# Fitting a nanobody to a helical face of ENPP4

This site on human ENPP4 (UniProt Q9Y6X5) poses a mixed chemical problem. Its helices display acids, bases and amides alongside leucine and methionine, so a binder must cover nonpolar surface while replacing the hydrogen bonds that polar groups lose when water leaves.

Target sequence: LPPKLLLVSFDGFRADYLKNYEFPHLQNFIKEGVLVEHVKNVFITKTFPNHYSIVTGLYEESHGIVANSMYDAVTKKHFSDSNDKDPFWWNEAVPIWVTNQLQENRSSAAAMWPGTDVPIHDTISSYFMNYNSSVSFEERLNNITMWLNNSNPPVTFATLYWEEPDASGHKYGPEDKENMSRVLKKIDDLIGDLVQRLKMLGLWENLNVIITSDHGMTQCSQDRLINLDSCIDHSYYTLIDLSPVAAILPKINRTEVYNKLKNCSPHMNVYLKEDIPNRFYYQHNDRIQPIILVADEGWTIVLNESSQKLGDHGYDNSLPSMHPFLAAHGPAFHKGYKHSTINIVDIYPMMCHILGLKPHPNNGTFGHTKCLLVDQWCI

Starting nanobody: EVQLVESGGGVVQPGRSLRLSCAASGFTVSSNWMGWVRQAPGKGLEWIGDIYSGGSRFYNPSLKSLVTISRDDSTNTLYLQMNSLRAEDTAIYYCATGKDYYSLAYDIWGKGTLVTVSS

Structure prediction before any mutation:
Amino acid sequence: LPPKLLLVSFDGFRADYLKNYEFPHLQNFIKEGVLVEHVKNVFITKTFPNHYSIVTGLYEESHGIVANSMYDAVTKKHFSDSNDKDPFWWNEAVPIWVTNQLQENRSSAAAMWPGTDVPIHDTISSYFMNYNSSVSFEERLNNITMWLNNSNPPVTFATLYWEEPDASGHKYGPEDKENMSRVLKKIDDLIGDLVQRLKMLGLWENLNVIITSDHGMTQCSQDRLINLDSCIDHSYYTLIDLSPVAAILPKINRTEVYNKLKNCSPHMNVYLKEDIPNRFYYQHNDRIQPIILVADEGWTIVLNESSQKLGDHGYDNSLPSMHPFLAAHGPAFHKGYKHSTINIVDIYPMMCHILGLKPHPNNGTFGHTKCLLVDQWCI
Amino acid sequence: EVQLVESGGGVVQPGRSLRLSCAASGFTVSSNWMGWVRQAPGKGLEWIGDIYSGGSRFYNPSLKSLVTISRDDSTNTLYLQMNSLRAEDTAIYYCATGKDYYSLAYDIWGKGTLVTVSS
């Protein structure tokens, strides 16, 4: 049988939720598969960039999706989560579903994964859903399993995206044990439904399944606001993105704008683009603005207004609160193996190996994930 | 011991709607997957749909627009809503479940409730 892979993301699933809440269905999945307890994601720790890093193996500066909100000064194009369909934004990299779709006697399918409803390099998965957050998990799962089971040429790579626990994490904050327990129990039930559906359809024994996430979540507070309007007038810059990483396009001399911002708050770092720490791998793309502001964990940059969010993400990718997990099960994976840490960019070369695809140049290290795989020597 | 008891069957005119109930005892309806199956006179069993513990629902594609499966955890009851009934929907309707959540088969069945769609 041809190798098949289903990649699932539950948005905003912080790694330590696994040890702080009960997950009977996910624990059964892990017991018969593998767990990576922490995945070090890419900076900035936002949804669109990290989902694209998973499927390209590239840092954000290299794949070009550098934030959830972007601006290109030459073309005057804007990118946002409501305006994300122009292939211009996505074409700086080749995601794994495009590479897979182009193979002889194979196809790809997608249920809502970021970028999968865009033709990238003039290629789109044979089966996909246009993004619509109102579509239930069961409809997404029904479509994906139907396509995995009944397509010609066969679907060998499929993606499935769900908005929780990110939405609830923003609404309640990760410290709200009562509400987050209810949300996470429902997610565990959905994982149980996923596994049971795959078993009932006869897919379970021969399908590789990865369950992962893009980032975690940290607690915010009305006591931790950085009021940008108190430091600089709006007329001096164009605001491309606000919090927790603000993207500042100066309207006057860049040095003047920097000097107005550098002492704005002890809870915010202000970087000229060339001074962004090398460890972020977040410098070498024209979509990264000339000045960025990086708030400390749990601090929110605002424009003279209160914040409605009780949890947020986007912070420094060294923070454990920003890290998701990865679990996997299937014929390619060991049974009952735990691993401490990988980089999120390592997932791509591992997936290419499982599918027998030649990876494009990327930032991942196959050696970091080879101990998860039954066909590899591991020390 | 797990038991399933269907009710709500009877004679109904074409074009009308009907809701069947399945009362469960010996387990919580939200802790397992459950399904509805029907058998028309002289025909084999026809799968209608399943509901899983997380609430995901999957239907026979030929019936998807005509039926809705739901459950009420407070009364431990599974429901089948059927709309725009036709004579060919005349059948004995069963609810069923596996012996546990991970079972691949309907192991436990109710006795069924007869629905007759008669013009």

Every structure and every effect on binding described here comes from computation, not experiment. Numbering runs sequentially along each chain, without an antibody scheme, and all edits are to the binder.

Initially, the binder's CDR2 loop gathers around target D193, its W33 lies against target Q196 and M200, and its CDR3 reaches target H25, N28 and K199.

## Step 1: D100T and Y106F

With D100T and Y106F, the nanobody scores far below the start. Neither original CDR3 residue touches the target consistently, yet the variant cannot be placed reliably. The contacts do not explain this, though a change in loop shape might. Both edits are dropped.

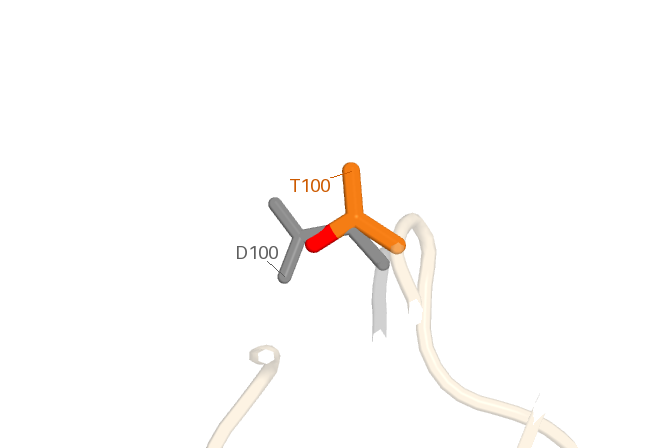
D100T, with the old side chain gray and the new orange; target residues, blue in close-ups, are too distant to appear. Here and below, any dashes link polar atoms that lie close in one sampled model; the text goes by what most predictions agree on, which may be fewer bonds.

## Step 2: T97K and Y102E

The pair T97K and Y102E outperforms the start in silico. Binder Y102 hydrogen-bonds to target H25 and N28, whereas E102 forms a salt bridge with target K199. That charge pairing plausibly helps, although K97 could contribute without a stable contact of its own. Both edits carry forward.

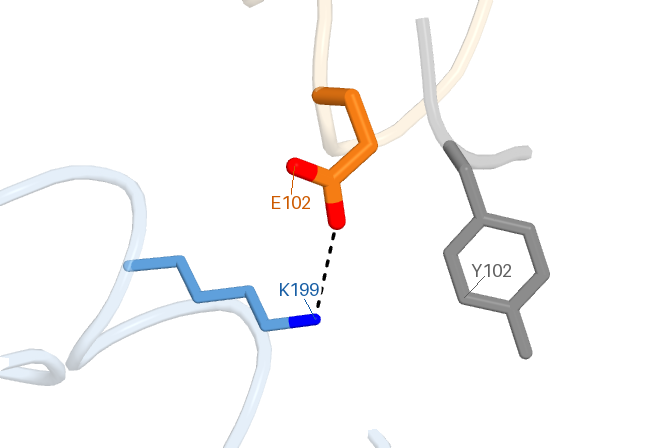
Y102E beside target K199, with the old binder overlaid on the new pose.

## Step 3: K97T, E102Y and Y106F

Combining K97T, E102Y and Y106F scores below the best design so far. The bridge to target K199 disappears, and the restored tyrosine finds no lasting partner. The edits are discarded. Still, this variant is simply the start plus Y106F and it stays on the site, which implicates D100T in step 1.

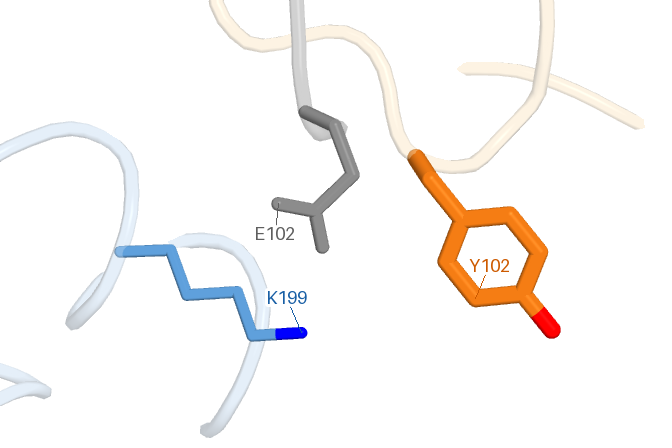
E102Y beside target K199.

## Step 4: K97T, Y101F and Y106F

The set K97T, Y101F and Y106F probably underperforms the best design so far in silico. Binder F101 still rests against target Q196 but lacks the hydroxyl, and the hydrogen bond to that residue is lost. The pose also shifts, separating binder G54's backbone from target K186. No single cause is isolated, and nothing is kept.

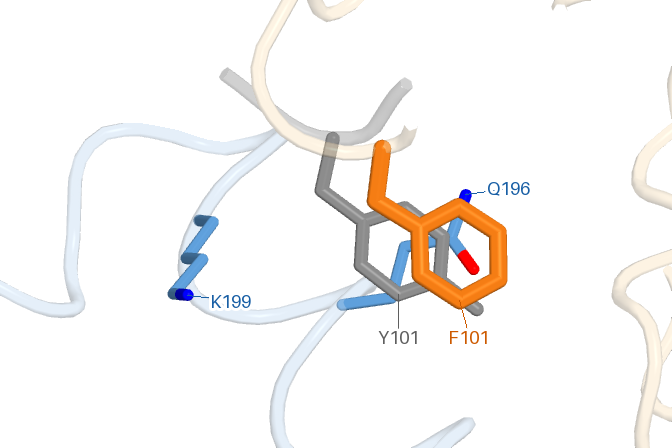
Y101F with target Q196 and K199.

## Step 5: W33T, S53N, S56H and F58K

Together, W33T, S53N, S56H and F58K score far below the best design so far and are rejected. No dependable pose emerges. Beforehand, binder W33 covers target Q196 and M200, binder F58 covers target L141, N142 and R197, and binder S56 hydrogen-bonds to target D193. Removing both aromatics while enlarging the serine may spoil packing and polar fit at once.

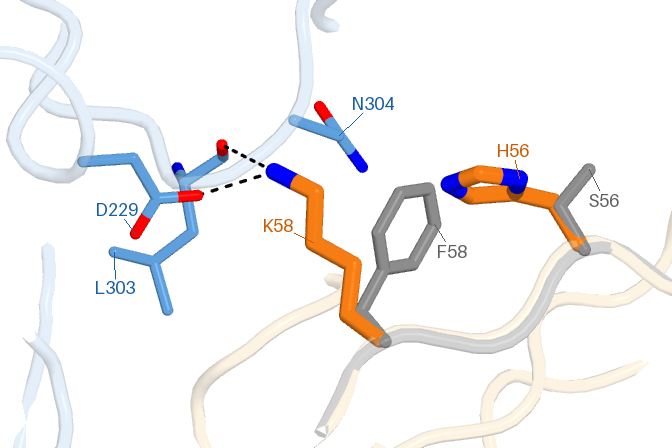
F58K and S56H near target D229, L303 and N304, with the old binder overlaid on the new pose.

## Step 6: Y52N, S53K, G54A, Y101L and L104Y

A variant carrying Y52N, S53K, G54A, Y101L and L104Y underperforms the best design so far by a wide margin in silico. Its placement is uncertain, and it is set aside. Binder Y52's ring, which lies across target D193, Q196 and R197, is gone. Alanine may also distort the turn where binder G54 makes backbone hydrogen bonds to target K186 and D193.

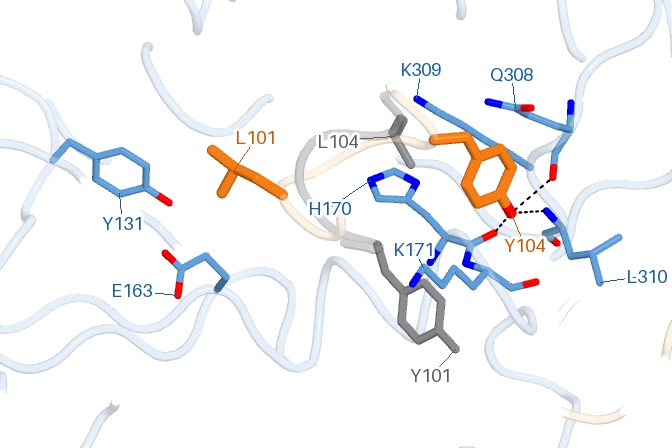
L104Y and Y101L near target residues including Y131, H170 and K309, with the old binder overlaid on the new pose.

## Step 7: S31Y, G35S, S53Y, L104I and Y106F

With S31Y, G35S, S53Y, L104I and Y106F, the nanobody scores slightly above the best design so far. Where binder S53 only grazes target D193, Y53 spreads over target H25, D189 and G192 and makes a backbone hydrogen bond to D193. Binder Y31 brushes target K185, and binder I104 preserves the contact with target M200.

The broader coverage may help, perhaps offset by binder Y101 leaving target Q196. All five edits carry forward and share the credit.

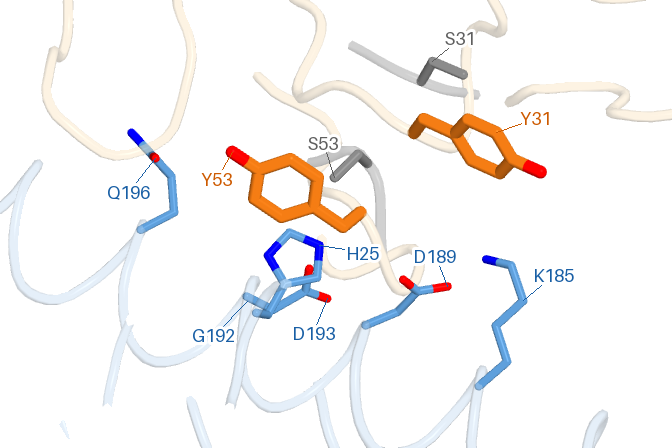
S53Y and S31Y with target H25, K185, D189, G192, D193 and Q196.

## Step 8: W33Y, Y52T, S56E and Y101L

The combination W33Y, Y52T, S56E and Y101L scores far below the best design so far. It finds no convincing pose and is dropped. Glutamate at binder position 56 would bring negative charge beside target E138 and D193, so repulsion is a reasonable suspect. So is reduced packing from the smaller side chains at 33 and 52.

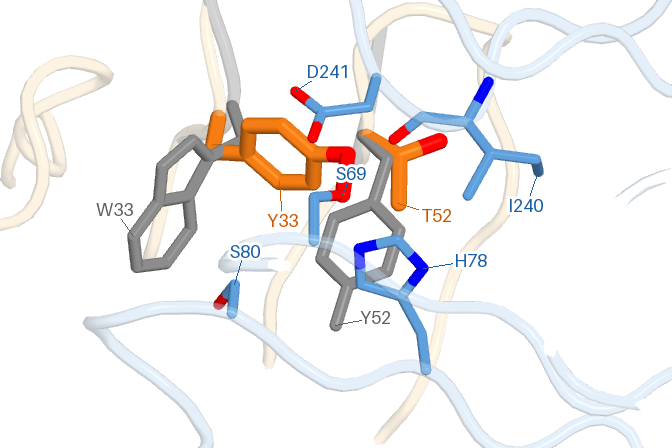
W33Y and Y52T near target S69, H78, S80, I240 and D241, with the old binder overlaid on the new pose.

## Step 9: Y31S and I104L

The reversions Y31S and I104L probably score below the best design so far. The light touch on target K185 vanishes, while binder L104 reaches target K199 as well as M200. These small differences offer no clear explanation, and neither edit is retained.

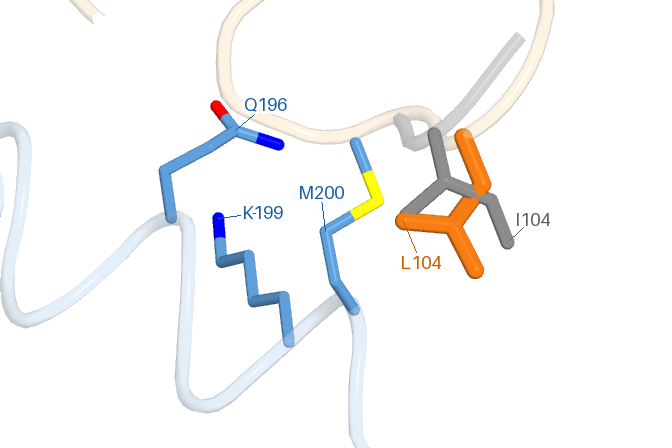
I104L with target Q196, K199 and M200.

## Step 10: Y31S, D100Y, Y101L and E102D

In silico, the set Y31S, D100Y, Y101L and E102D outperforms the best design so far. Binder Y101's contacts with target H25, N28 and K199 give way to L101's glancing touches on the latter two. Binder Y100 skims target N28, while binder D102 loses the already faint contact with target K199.

Elsewhere, binder Y53 gains a hydrogen bond to target Q196 and binder I104 leaves target M200. A rearranged CDR3 may let CDR2 settle better, but the contacts explain the gain poorly. All four edits carry forward.

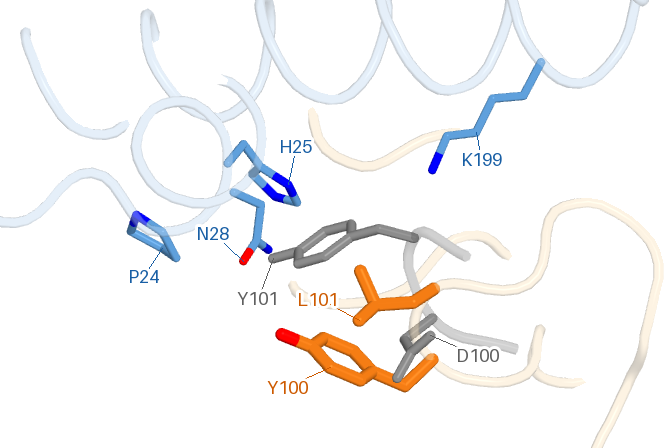
Y101L and D100Y with target P24, H25, N28 and K199.

## Step 11: W33F and L101Y

Pairing W33F with L101Y scores below the best design so far. Binder F33 meets target M200 in addition to Q196, and binder Y101 has no consistent partner. Meanwhile, binder Y53, R57 and F58 lose packing against target D189, E138 and L141, respectively. Loosening CDR2 seems to outweigh the new contacts around M200. Neither edit stays.

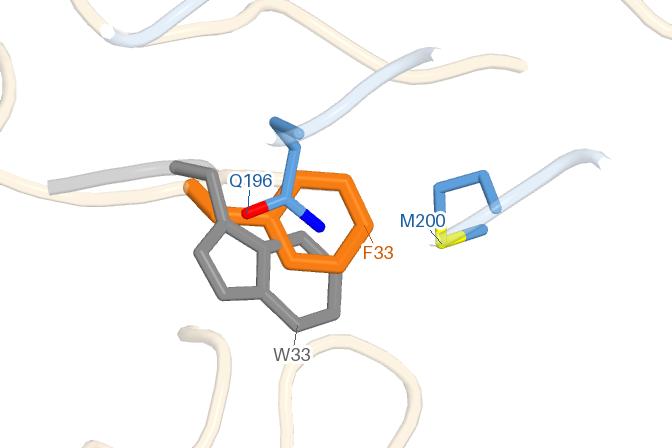
W33F with target Q196 and M200.

## Step 12: Y52R and G55Y

The edits Y52R and G55Y leave the nanobody scoring far below the best design so far, and both are discarded. No reliable pose is found. Arginine replaces a ring lying against target R197 and could repel that residue. Tyrosine may crowd the turn where binder G55's backbone bonds to target D193.

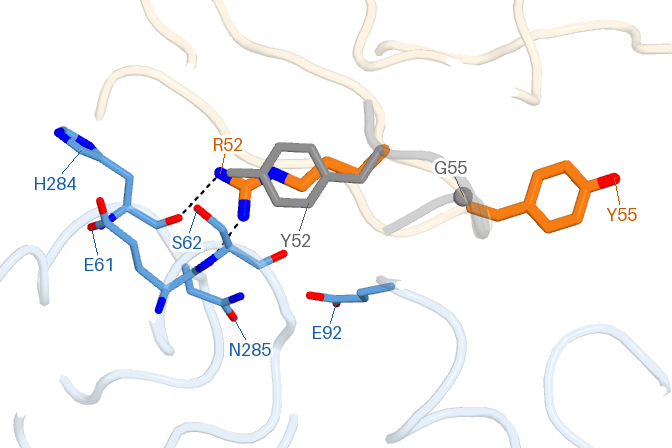
Y52R and G55Y near target E61, S62, E92, H284 and N285, with the old binder overlaid on the new pose.

## Step 13: Y100D and I108H

With Y100D and I108H, the design scores about level with the best design so far. Binder position 100 loses its marginal contact with target N28, and position 108 has no regular partner either way. New contacts, including binder L101 with target H25 and binder D102 with target N28, may compensate. The edits are not adopted.

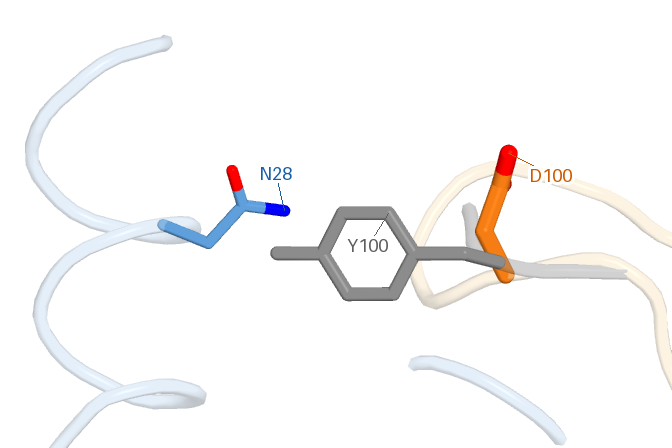
Y100D beside target N28.

## Step 14: R57K

On its own, R57K roughly matches the best design so far in silico. Lysine keeps the salt bridge and backbone hydrogen bond to target E138, though it gives up arginine's packing there. Either positive side chain therefore seems adequate, and R57 remains.

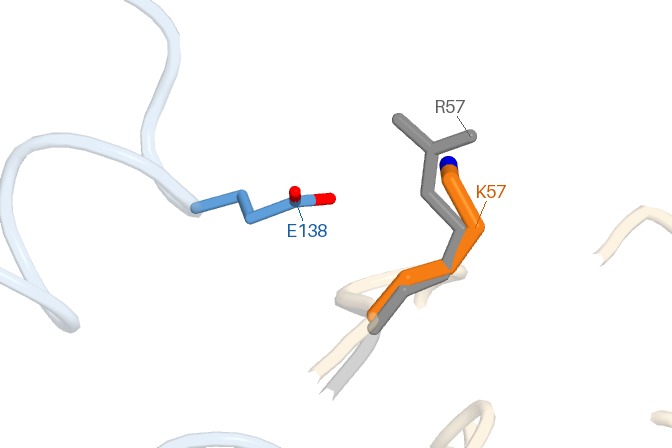
R57K beside target E138.

## What this target wants from a binder

The best design overall comes from step 10. It scores far above the start, with moderate confidence in its predicted interface, and carries G35S, S53Y, T97K, D100Y, Y101L, Y102D, L104I and Y106F.

Final sequence: EVQLVESGGGVVQPGRSLRLSCAASGFTVSSNWMSWVRQAPGKGLEWIGDIYYGGSRFYNPSLKSLVTISRDDSTNTLYLQMNSLRAEDTAIYYCAKGKYLDSIAFDIWGKGTLVTVSS

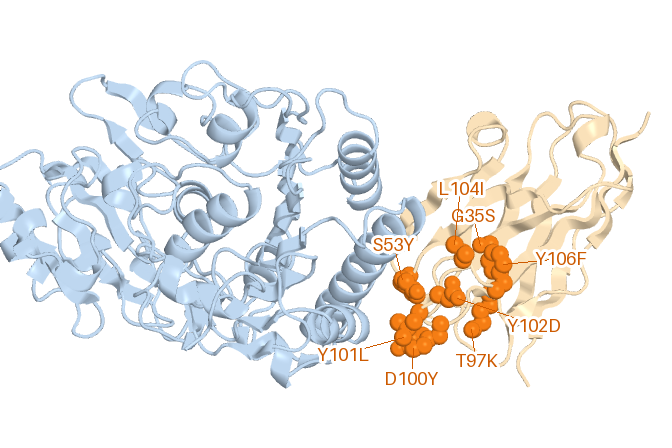
The final complex, with the target pale blue, the binder pale orange and side chains that differ from the start as orange spheres.

The predictions favor an interface carried by CDR2. The binder's small G54, G55 and S56 supply hydrogen bonds around target D193, and a positive side chain at 57 pairs with target E138. Aromatics flank this polar center: binder W33 on target Q196, binder Y52 across target D193, Q196 and R197, and binder F58 on target L141 and R197. Tyrosine at 53 extends coverage toward target H25 and D189, although its benefit is never isolated.

CDR3 accepts more variety. Binder S103 ends up against target K199 and M200, and the favored designs have an acid at 102, even though its salt bridge does not persist. Leucine at 101 appears in both high- and low-scoring variants, so it cannot be judged apart from its neighbors.

The predictions disfavor combinations that enlarge binder positions 54 to 56, strip the flanking aromatics or bring like charges together. Because those edits come in groups, each individual warning is an inference. Loop residues without target contacts also deserve care, since editing them can be enough to lose the modelled pose.